Scientist: The target is a nuclear transport factor 2 family protein from Lysobacter, possibly just one domain of it, and the design is a 66-residue minibinder.

Target sequence: MKKQTEMLMNELLGFAEKMLGEHGEFHPFGGYLKPSGAVVHVGVQSNRESETAQQKIDVMVESFKQLAAQKKAIAFGVVADVKLPQADGGKGDAIKFLLEHQGGYCAEVFFRYEVDDGDVEITDTIAQQGEPLFFTTTH

Starting binder: MIIEKYDGLILVKVIVGNLTFYVWVPEKDSENREIEYVLIDEKKEKEYLFIIKFDGDDIVVSYEEL

Predicted structure:
């Protein structure tokens, strides 16, 4: 279960890094694994002038809940470009993942990064327990 | 159709009826010849599945409204 979720994360991380290298930014996006294990990429088209990162994330979360309920996905990833506090008191860039697998694996993973002339370098990795969003059931 | 190409990224134009969508996707190699991409159109409250197949130097795009 963790291995499948990490495969999904690595696919999405690779895309995020290419977008950062080429454009210097990316808007929230995501992906999921079908029961077959195949990756499906997910993007959000919205009103550009009123659009926020959180609005795109919220749209994906609602869609992913439906996919989980329909048993069309076994794992989800939501990816965002965020700022994290640093030990020196400032804030730095990080790629944030929300990861959830139907088997119960649930994590938030942060990759601190720097961009130098189109090259993206991951400088730190922070993983912590996530909260289930998609595969929760009510008894 | 491909509009722009960078190392490992392509910008793909997809026409659905009278609508036009532009999506960045990874460029696939000989082992992974297909990308499935779900576009959530928040404004129209619709979702589309794009299937992008790489055939040599060309792509073939099909879509399905979900």
């Amino acid at each position: 279960m963790k291995k499948q979720t990490e495969m999904l994360m690595n696919e999405l991380l690779g895309f995020a890094e290419k977008m950062l290298g080429e454009h210097g930014e990316f808007h929230p996006f995501g992906g999921y694994l079908k029961p077959s294990g195949a990756v499906v990429h997910v993007g959000v088209q919205s009103n550009r002038e009123s659009e926020t990162a959180q609005q795109k994330i919220d749209v994906m979360v609602e869609s992913f809940k439906q996919l989980a309920a329909q048993k069309k996905a076994i794992a989800f990833g939501v990816v965002a470009d965020v700022k994290l506090p640093q030990a020196d008191g400032g804030k730095g860039d990080a790629i944030k993942f929300l990861l959830e697998h139907q088997g119960g694996y649930c994590a938030e993973v942060f990759f601190r990064y720097e961009v130098d002339d189109g090259d993206v370098e991951i400088t730190d990795t922070i993983a912590q327990q996530g909260e289930p969003l998609f595969f929760t059931t009510t008894h | 159709m491909i509009i722009e190409k960078y190392d490992g990224l392509i910008l793909v134009k997809v026409i659905v009826g009278n609508l036009t969508f532009y999506v960045w996707v990874p460029e696939k190699d000989s082992e992974n010849r297909e990308i499935e991409y779900v576009l959530i159109d928040e404004k129209k409250e619709k979702e589309y599945l794009f299937i992008i197949k790489f055939d040599g130097d060309d792509i073939v795009v099909s879509y399905e409204e979900l």

What is the site like?

Colleague: It combines a helical face, including the target's F15, K18, M19 and E22, with an exposed strand around V40 to Q45. The binder's fourth strand pairs with that strand through backbone hydrogen bonds, while its L9 and W24 rest on the helical face. All structures and outcomes here come from a prediction model rather than measurement, so real binding may differ.

Scientist: Each round mutates the running best, and only improvements carry forward. Is there any binding benefit from P26E with E34I?

Colleague: Yes, a predicted benefit, so both stay. In the third strand, P26 lies against the target's F15 and H41; glutamate instead meets K18, though near the like-charged E11. Position 34 makes no lasting contact either way. The binder's T20 and Y22 gain backbone hydrogen bonds to target Q45, and its E42 gains a salt bridge to R48. Removing proline may relax the strand, but neither mutation is tested alone.

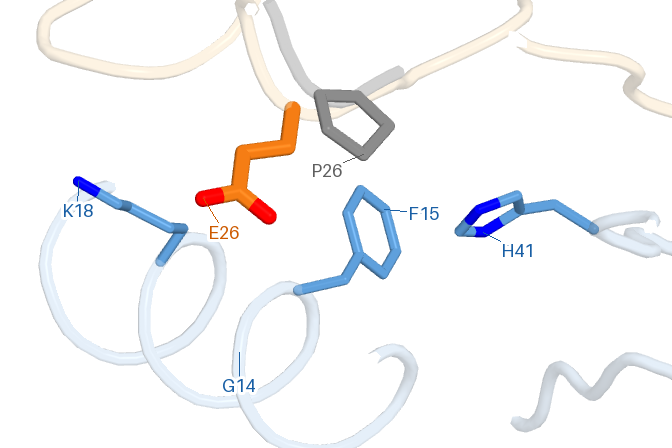
P26E beside target G14, F15, K18 and H41, with the old side chain gray, the new one orange and target residues blue. The close-ups each come from a single predicted structure, whose polar contacts are dashed; the description keeps to bonds found in a majority of the models.

Scientist: Does D7N with V38I lose or gain affinity?

Colleague: It loses a great deal of predicted affinity, and no reliable pose emerges. Beforehand, loop residue D7 only grazes the target's E22, while V38, in the pairing strand, touches V40 and hydrogen-bonds to the H41 and G43 backbone. Those contacts don't explain why such mild changes cost so much.

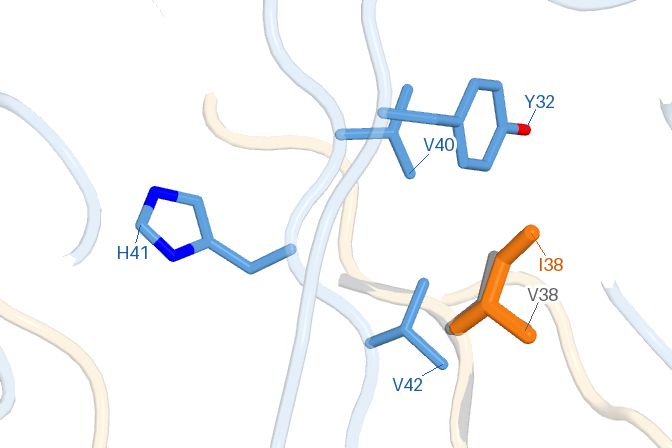
V38I with target Y32, V40, H41 and V42.

Scientist: Do K43D and E47A make it bind better?

Colleague: No, predicted binding is worse. Loop residue K43 has no regular partner, whereas aspartate hydrogen-bonds to the target's S46 and N47. In the fifth strand, however, alanine gives up E47's hydrogen bond to target S63. Binder F21 gains contact with Q45, but T20 and Y22 lose their bonds to it, and L39 leaves V44. The losses seem to outweigh the gains.

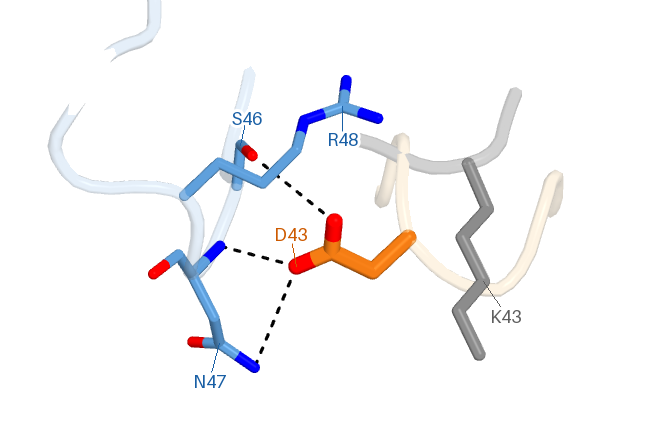
K43D near target S46, N47 and R48, with the old binder laid onto the new pose.

Scientist: Any benefit from K13I, F21Y and E42S?

Colleague: Yes, a predicted benefit, and all three join the running best. Position 13, in the second strand, stays off the interface. In the third, tyrosine 21 settles against the target's Q45, which phenylalanine only brushes. Loop residue E42 gives up hydrogen bonds to Q45, S46 and N47 and its R48 salt bridge, while serine sits against V59. Binder L39 also loosens from V44. Escaping the target's nearby negative E51 may help, but the credit can't be divided.

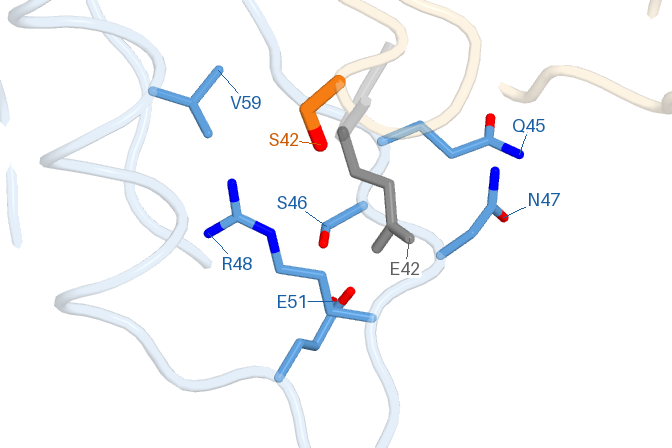
E42S among target Q45, S46, N47, R48, E51 and V59.

Scientist: Does V38I with L49Y lose or gain affinity?

Colleague: Neither, by prediction, so they aren't kept. Isoleucine keeps valine's contacts and also reaches the target's Y32; both are branched residues that suit strands. Position 49, in the fifth strand, has no lasting contact, and binder E47 loses its bond to S63. The gain and loss might cancel.

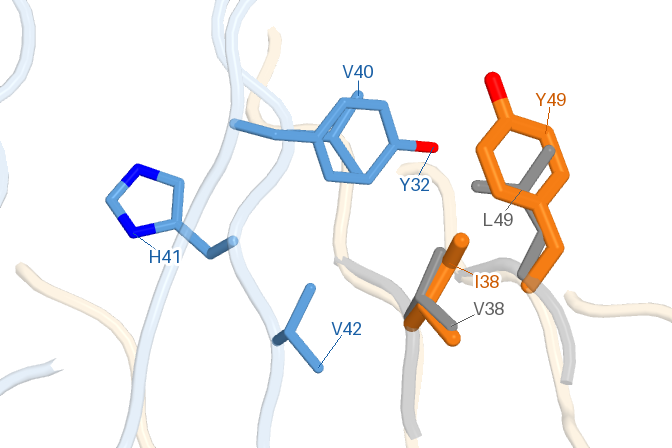
V38I and L49Y, with target Y32, V40, H41 and V42.

Scientist: Do L9I and Y22F improve binding?

Colleague: No, it is predicted to bind worse. In the second strand, L9 touches the target's F15, K18, M19 and E22. Isoleucine, branching nearer the backbone, misses F15. Binder position 22 goes from grazing Q45 to making a backbone hydrogen bond with it. The lost hydrophobic contact is a plausible cause, though not isolated.

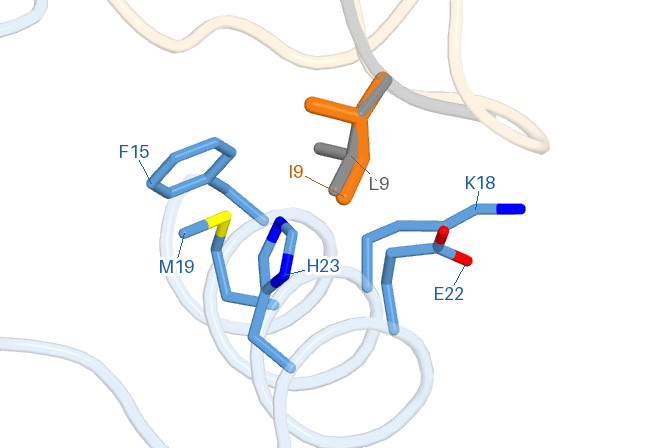
L9I against target F15, K18, M19, E22 and H23.

Scientist: Any benefit from Y6N, K28N and K43R?

Colleague: None, they're a predicted liability. The first strand's Y6 leans on the target's E22, while the smaller asparagine only skims E22 and H23. Loop residue 28 loses its salt bridge to E11. Arginine 43 newly touches target R48, which apparently doesn't compensate.

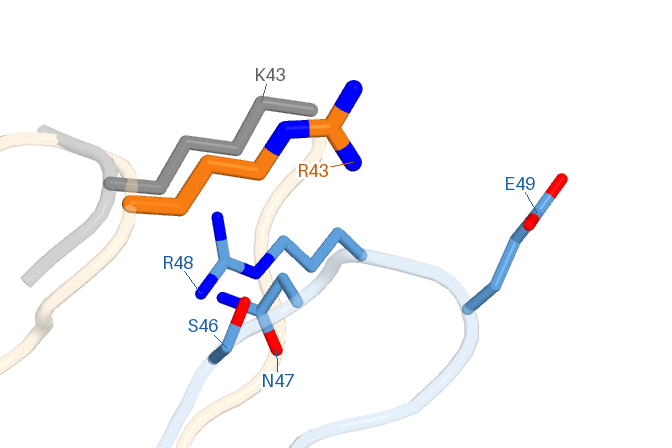
K43R near target S46, N47, R48 and E49.

Scientist: Do W24Y, E36K and I40R lose or gain affinity?

Colleague: They lose heavily in the prediction, and the pose changes. The third strand's W24 covers the target's F15, M19 and H23. In the pairing strand, E36 forms a salt bridge with K34, touches V40 and bonds to H41's backbone, while I40 nestles against V42, V44 and V59 and bonds to the G43 and Q45 backbone. No replacement holds any contact. A smaller ring, a reversed charge and a charge on a hydrophobic patch could each contribute.

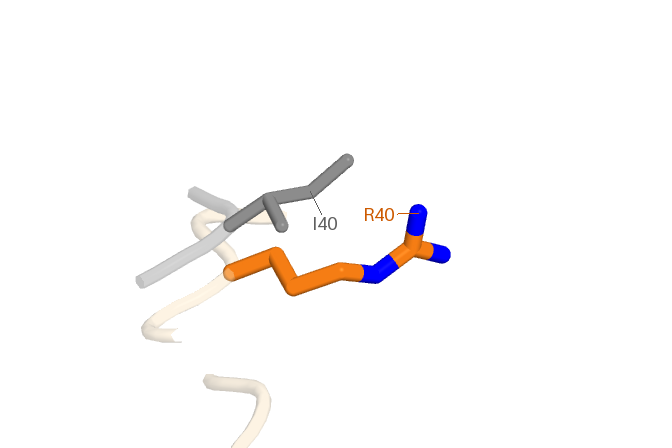
I40R, with the old binder laid onto the new pose and no target residue close enough to draw.

Scientist: Does E36K with I40T bind better?

Colleague: No, predicted binding is far worse, with no dependable pose. Lysine would face the target's positive K34, and threonine would bring a hydroxyl to the valine patch. Keeping W24 isn't enough here.

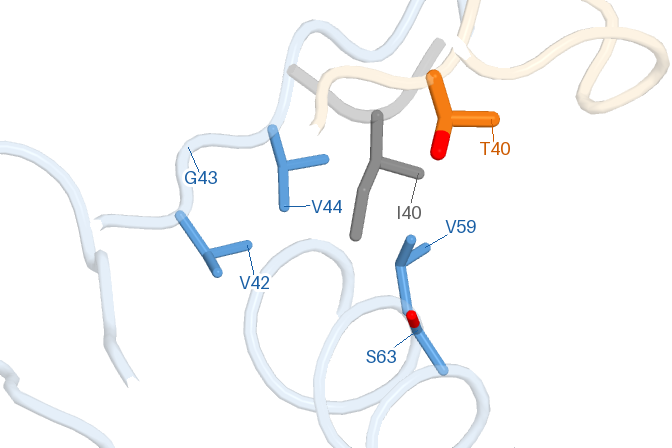
I40T laid onto the earlier design's pose, near target V42, G43, V44, V59 and S63.

Scientist: Any benefit from D7N and V38I on the present running best?

Colleague: No predicted benefit, no harm, and they aren't kept. Asparagine grazes the target's E22 just as aspartate does, and isoleucine adds Y32 while preserving the strand pairing. This pair is very costly in round two, so its effect seems to depend on the surrounding sequence.

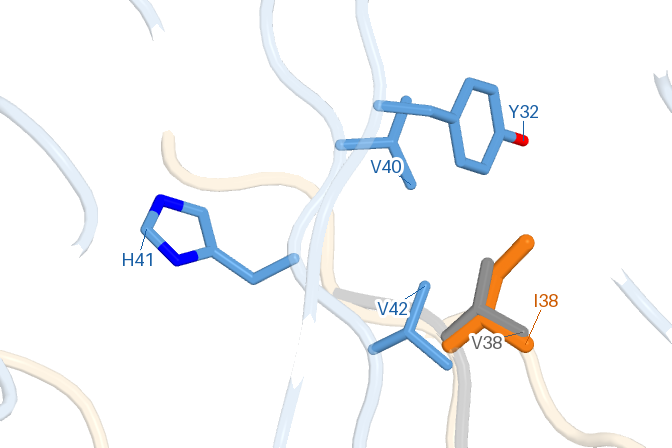
V38I beside target Y32, V40, H41 and V42.

Scientist: Do E36Q, I40V and D41G lose or gain affinity?

Colleague: They lose much predicted affinity, leaving no trustworthy pose. Glutamine lacks the charge that pairs with the target's K34, and valine offers the hydrophobic patch one carbon fewer. D41 only brushes Q45 and N47, but glycine could loosen the pairing strand's end.

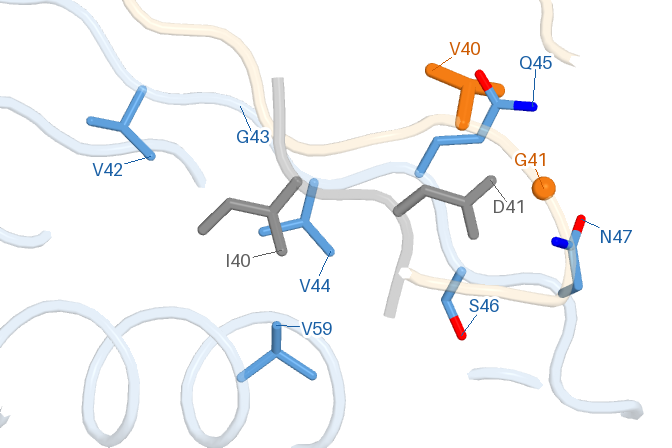
I40V and D41G laid onto the earlier design's pose, near target V42 to N47 and V59.

Scientist: Does E36L with I40V bind better?

Colleague: No, far worse by prediction, again without a credible pose. Leucine could still cover the target's V40 but cannot form a salt bridge with K34, and valine may underfill the space beside V59. Being hydrophobic apparently isn't sufficient.

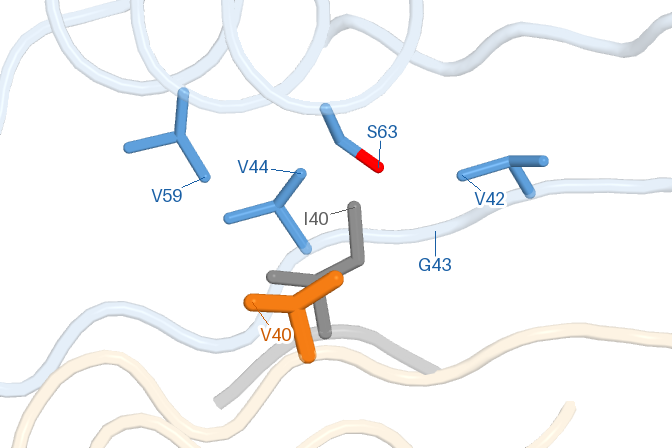
I40V laid onto the earlier design's pose, beside target V42, G43, V44, V59 and S63.

Scientist: Any benefit from K28L, Y37F and I40V?

Colleague: None, they're a large predicted liability, and the model finds no convincing pose. Leucine removes the charge facing the target's E11. Y37, in the pairing strand, lies over H41 and G43, and phenylalanine drops its hydroxyl. E36 is intact this time, which adds suspicion to I40V without isolating it.

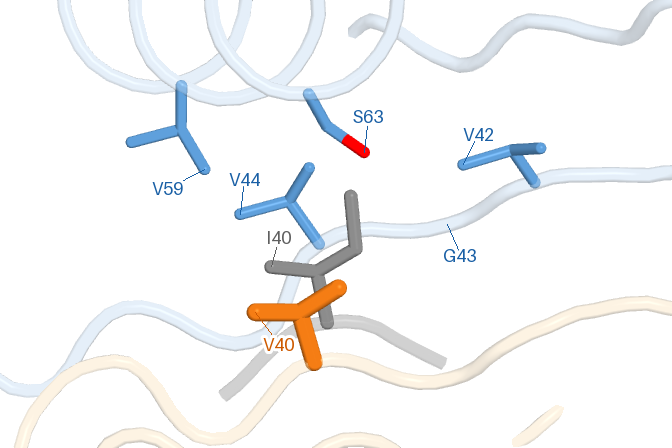
I40V on the earlier design's pose, with target V42, G43, V44, V59 and S63.

Scientist: Does Y22P with V38I lose or gain affinity?

Colleague: It loses predicted affinity. Proline sits closer against the target's Q45 than tyrosine does, isoleucine again adds Y32, and binder K43 reaches E49. Since V38I appears in two neutral variants of this design, proline is the likelier cause: lacking a backbone NH, it may disturb the third strand.

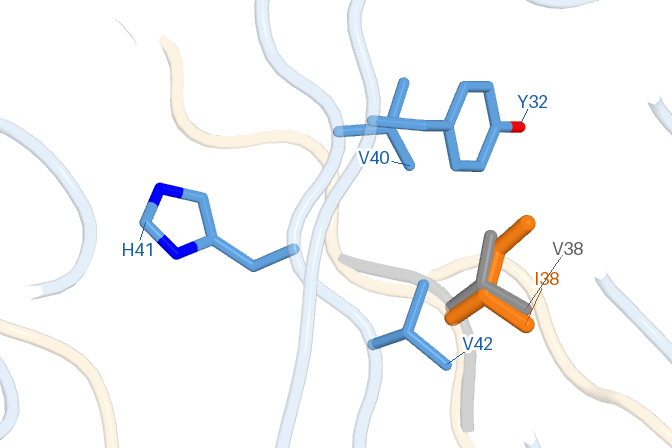
V38I near target Y32, V40, H41 and V42.

Scientist: Do D7E and L39Y improve binding?

Colleague: No, predicted binding is far worse. Residue 7 still only grazes the target's E22. In the pairing strand, L39 skims G43, V44 and Q45, whereas tyrosine presses on them and hydrogen-bonds to Q45. These richer contacts don't explain the drop.

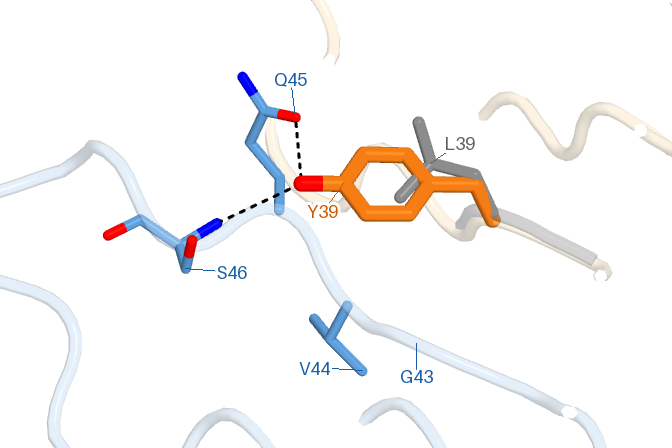
L39Y alongside target G43, V44, Q45 and S46.

Scientist: Any benefit from E26D, I35V and I40K?

Colleague: None, the predicted harm is large and the pose unreliable. Aspartate shortens the side chain that meets the target's K18, and I35, in the pairing strand, only brushes H41 to begin with. Lysine would put a charge among the target's valines, making it the chief suspect.

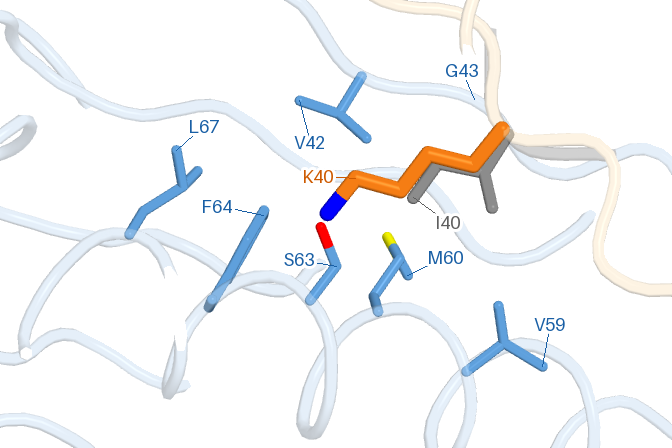
I40K laid onto the earlier design's pose, near target V42, G43, V59, M60, S63, F64 and L67.

Scientist: Do Y21Q, K28I and L39F lose or gain affinity?

Colleague: They lose a lot of predicted affinity, with no secure pose. The ring against the target's Q45 goes, as does the charge pairing with E11. Position 39 again takes an aromatic, which might crowd the paired strands, though other mutations accompany it both times.

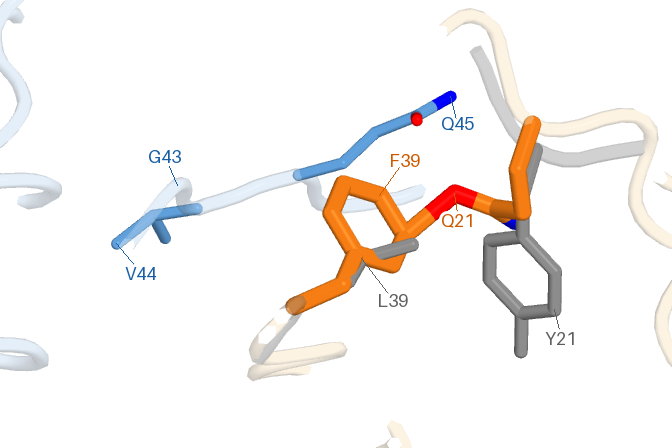
L39F and Y21Q with target G43, V44 and Q45.

Scientist: Does E36L with D41N bind better?

Colleague: No, it is predicted to bind far worse, and no firm pose forms. I40 is intact, and D41 has only glancing contact with the target's Q45 and N47. That points toward the lost K34 salt bridge, although D41N could affect the binder's own structure.

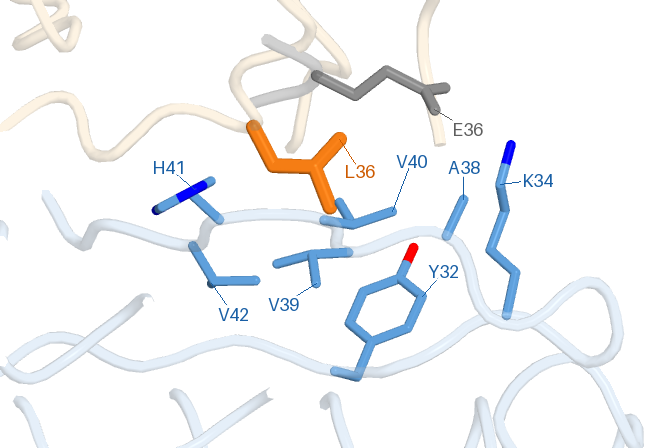
E36L laid onto the earlier design's pose, near target Y32, K34, V40 and H41.

Scientist: Which design comes out best overall?

Colleague: The one from round four, carrying K13I, F21Y, P26E, E34I and E42S. Its predicted binding is far better than the starting design's, and its interface is modelled with confidence.

Final binder: MIIEKYDGLILVIVIVGNLTYYVWVEEKDSENRIIEYVLIDSKKEKEYLFIIKFDGDDIVVSYEEL

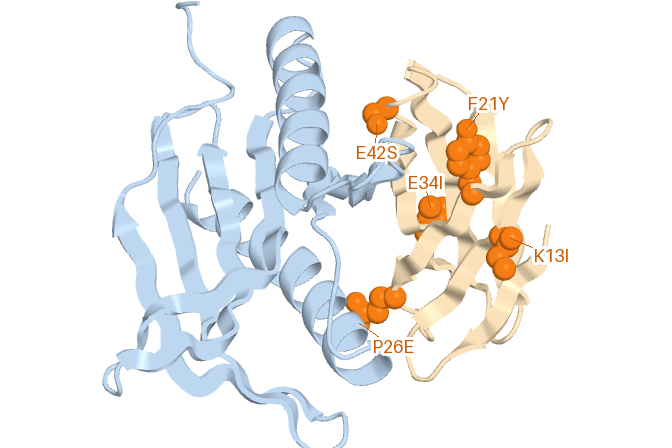
The final complex, with the target pale blue, the binder pale orange and side chains that differ from the start as orange spheres.

Scientist: So what does this target want from a binder?

Colleague: The predictions favor a strand paired with the target's H41, G43 and Q45 backbone. Along it, they favor an acid at binder position 36 facing K34, tyrosine at 37, valine at 38 (isoleucine is tolerated in the final design), and isoleucine at 40 against V42, V44 and V59. Every variant changing 36 or 40 fares far worse, though each carries other mutations too.

On the helical face, they favor binder L9 and W24 over F15 and M19, Y6 against E22, and a positive residue at 28 for E11. The binder's T20 and Y21 engage Q45, and its E47 bonds to S63.

They disfavor charged, polar or smaller residues at 40, losing the charge at 28 or 36, aromatics at 39 and proline at 22. Added contacts alone are no guarantee of better predicted binding.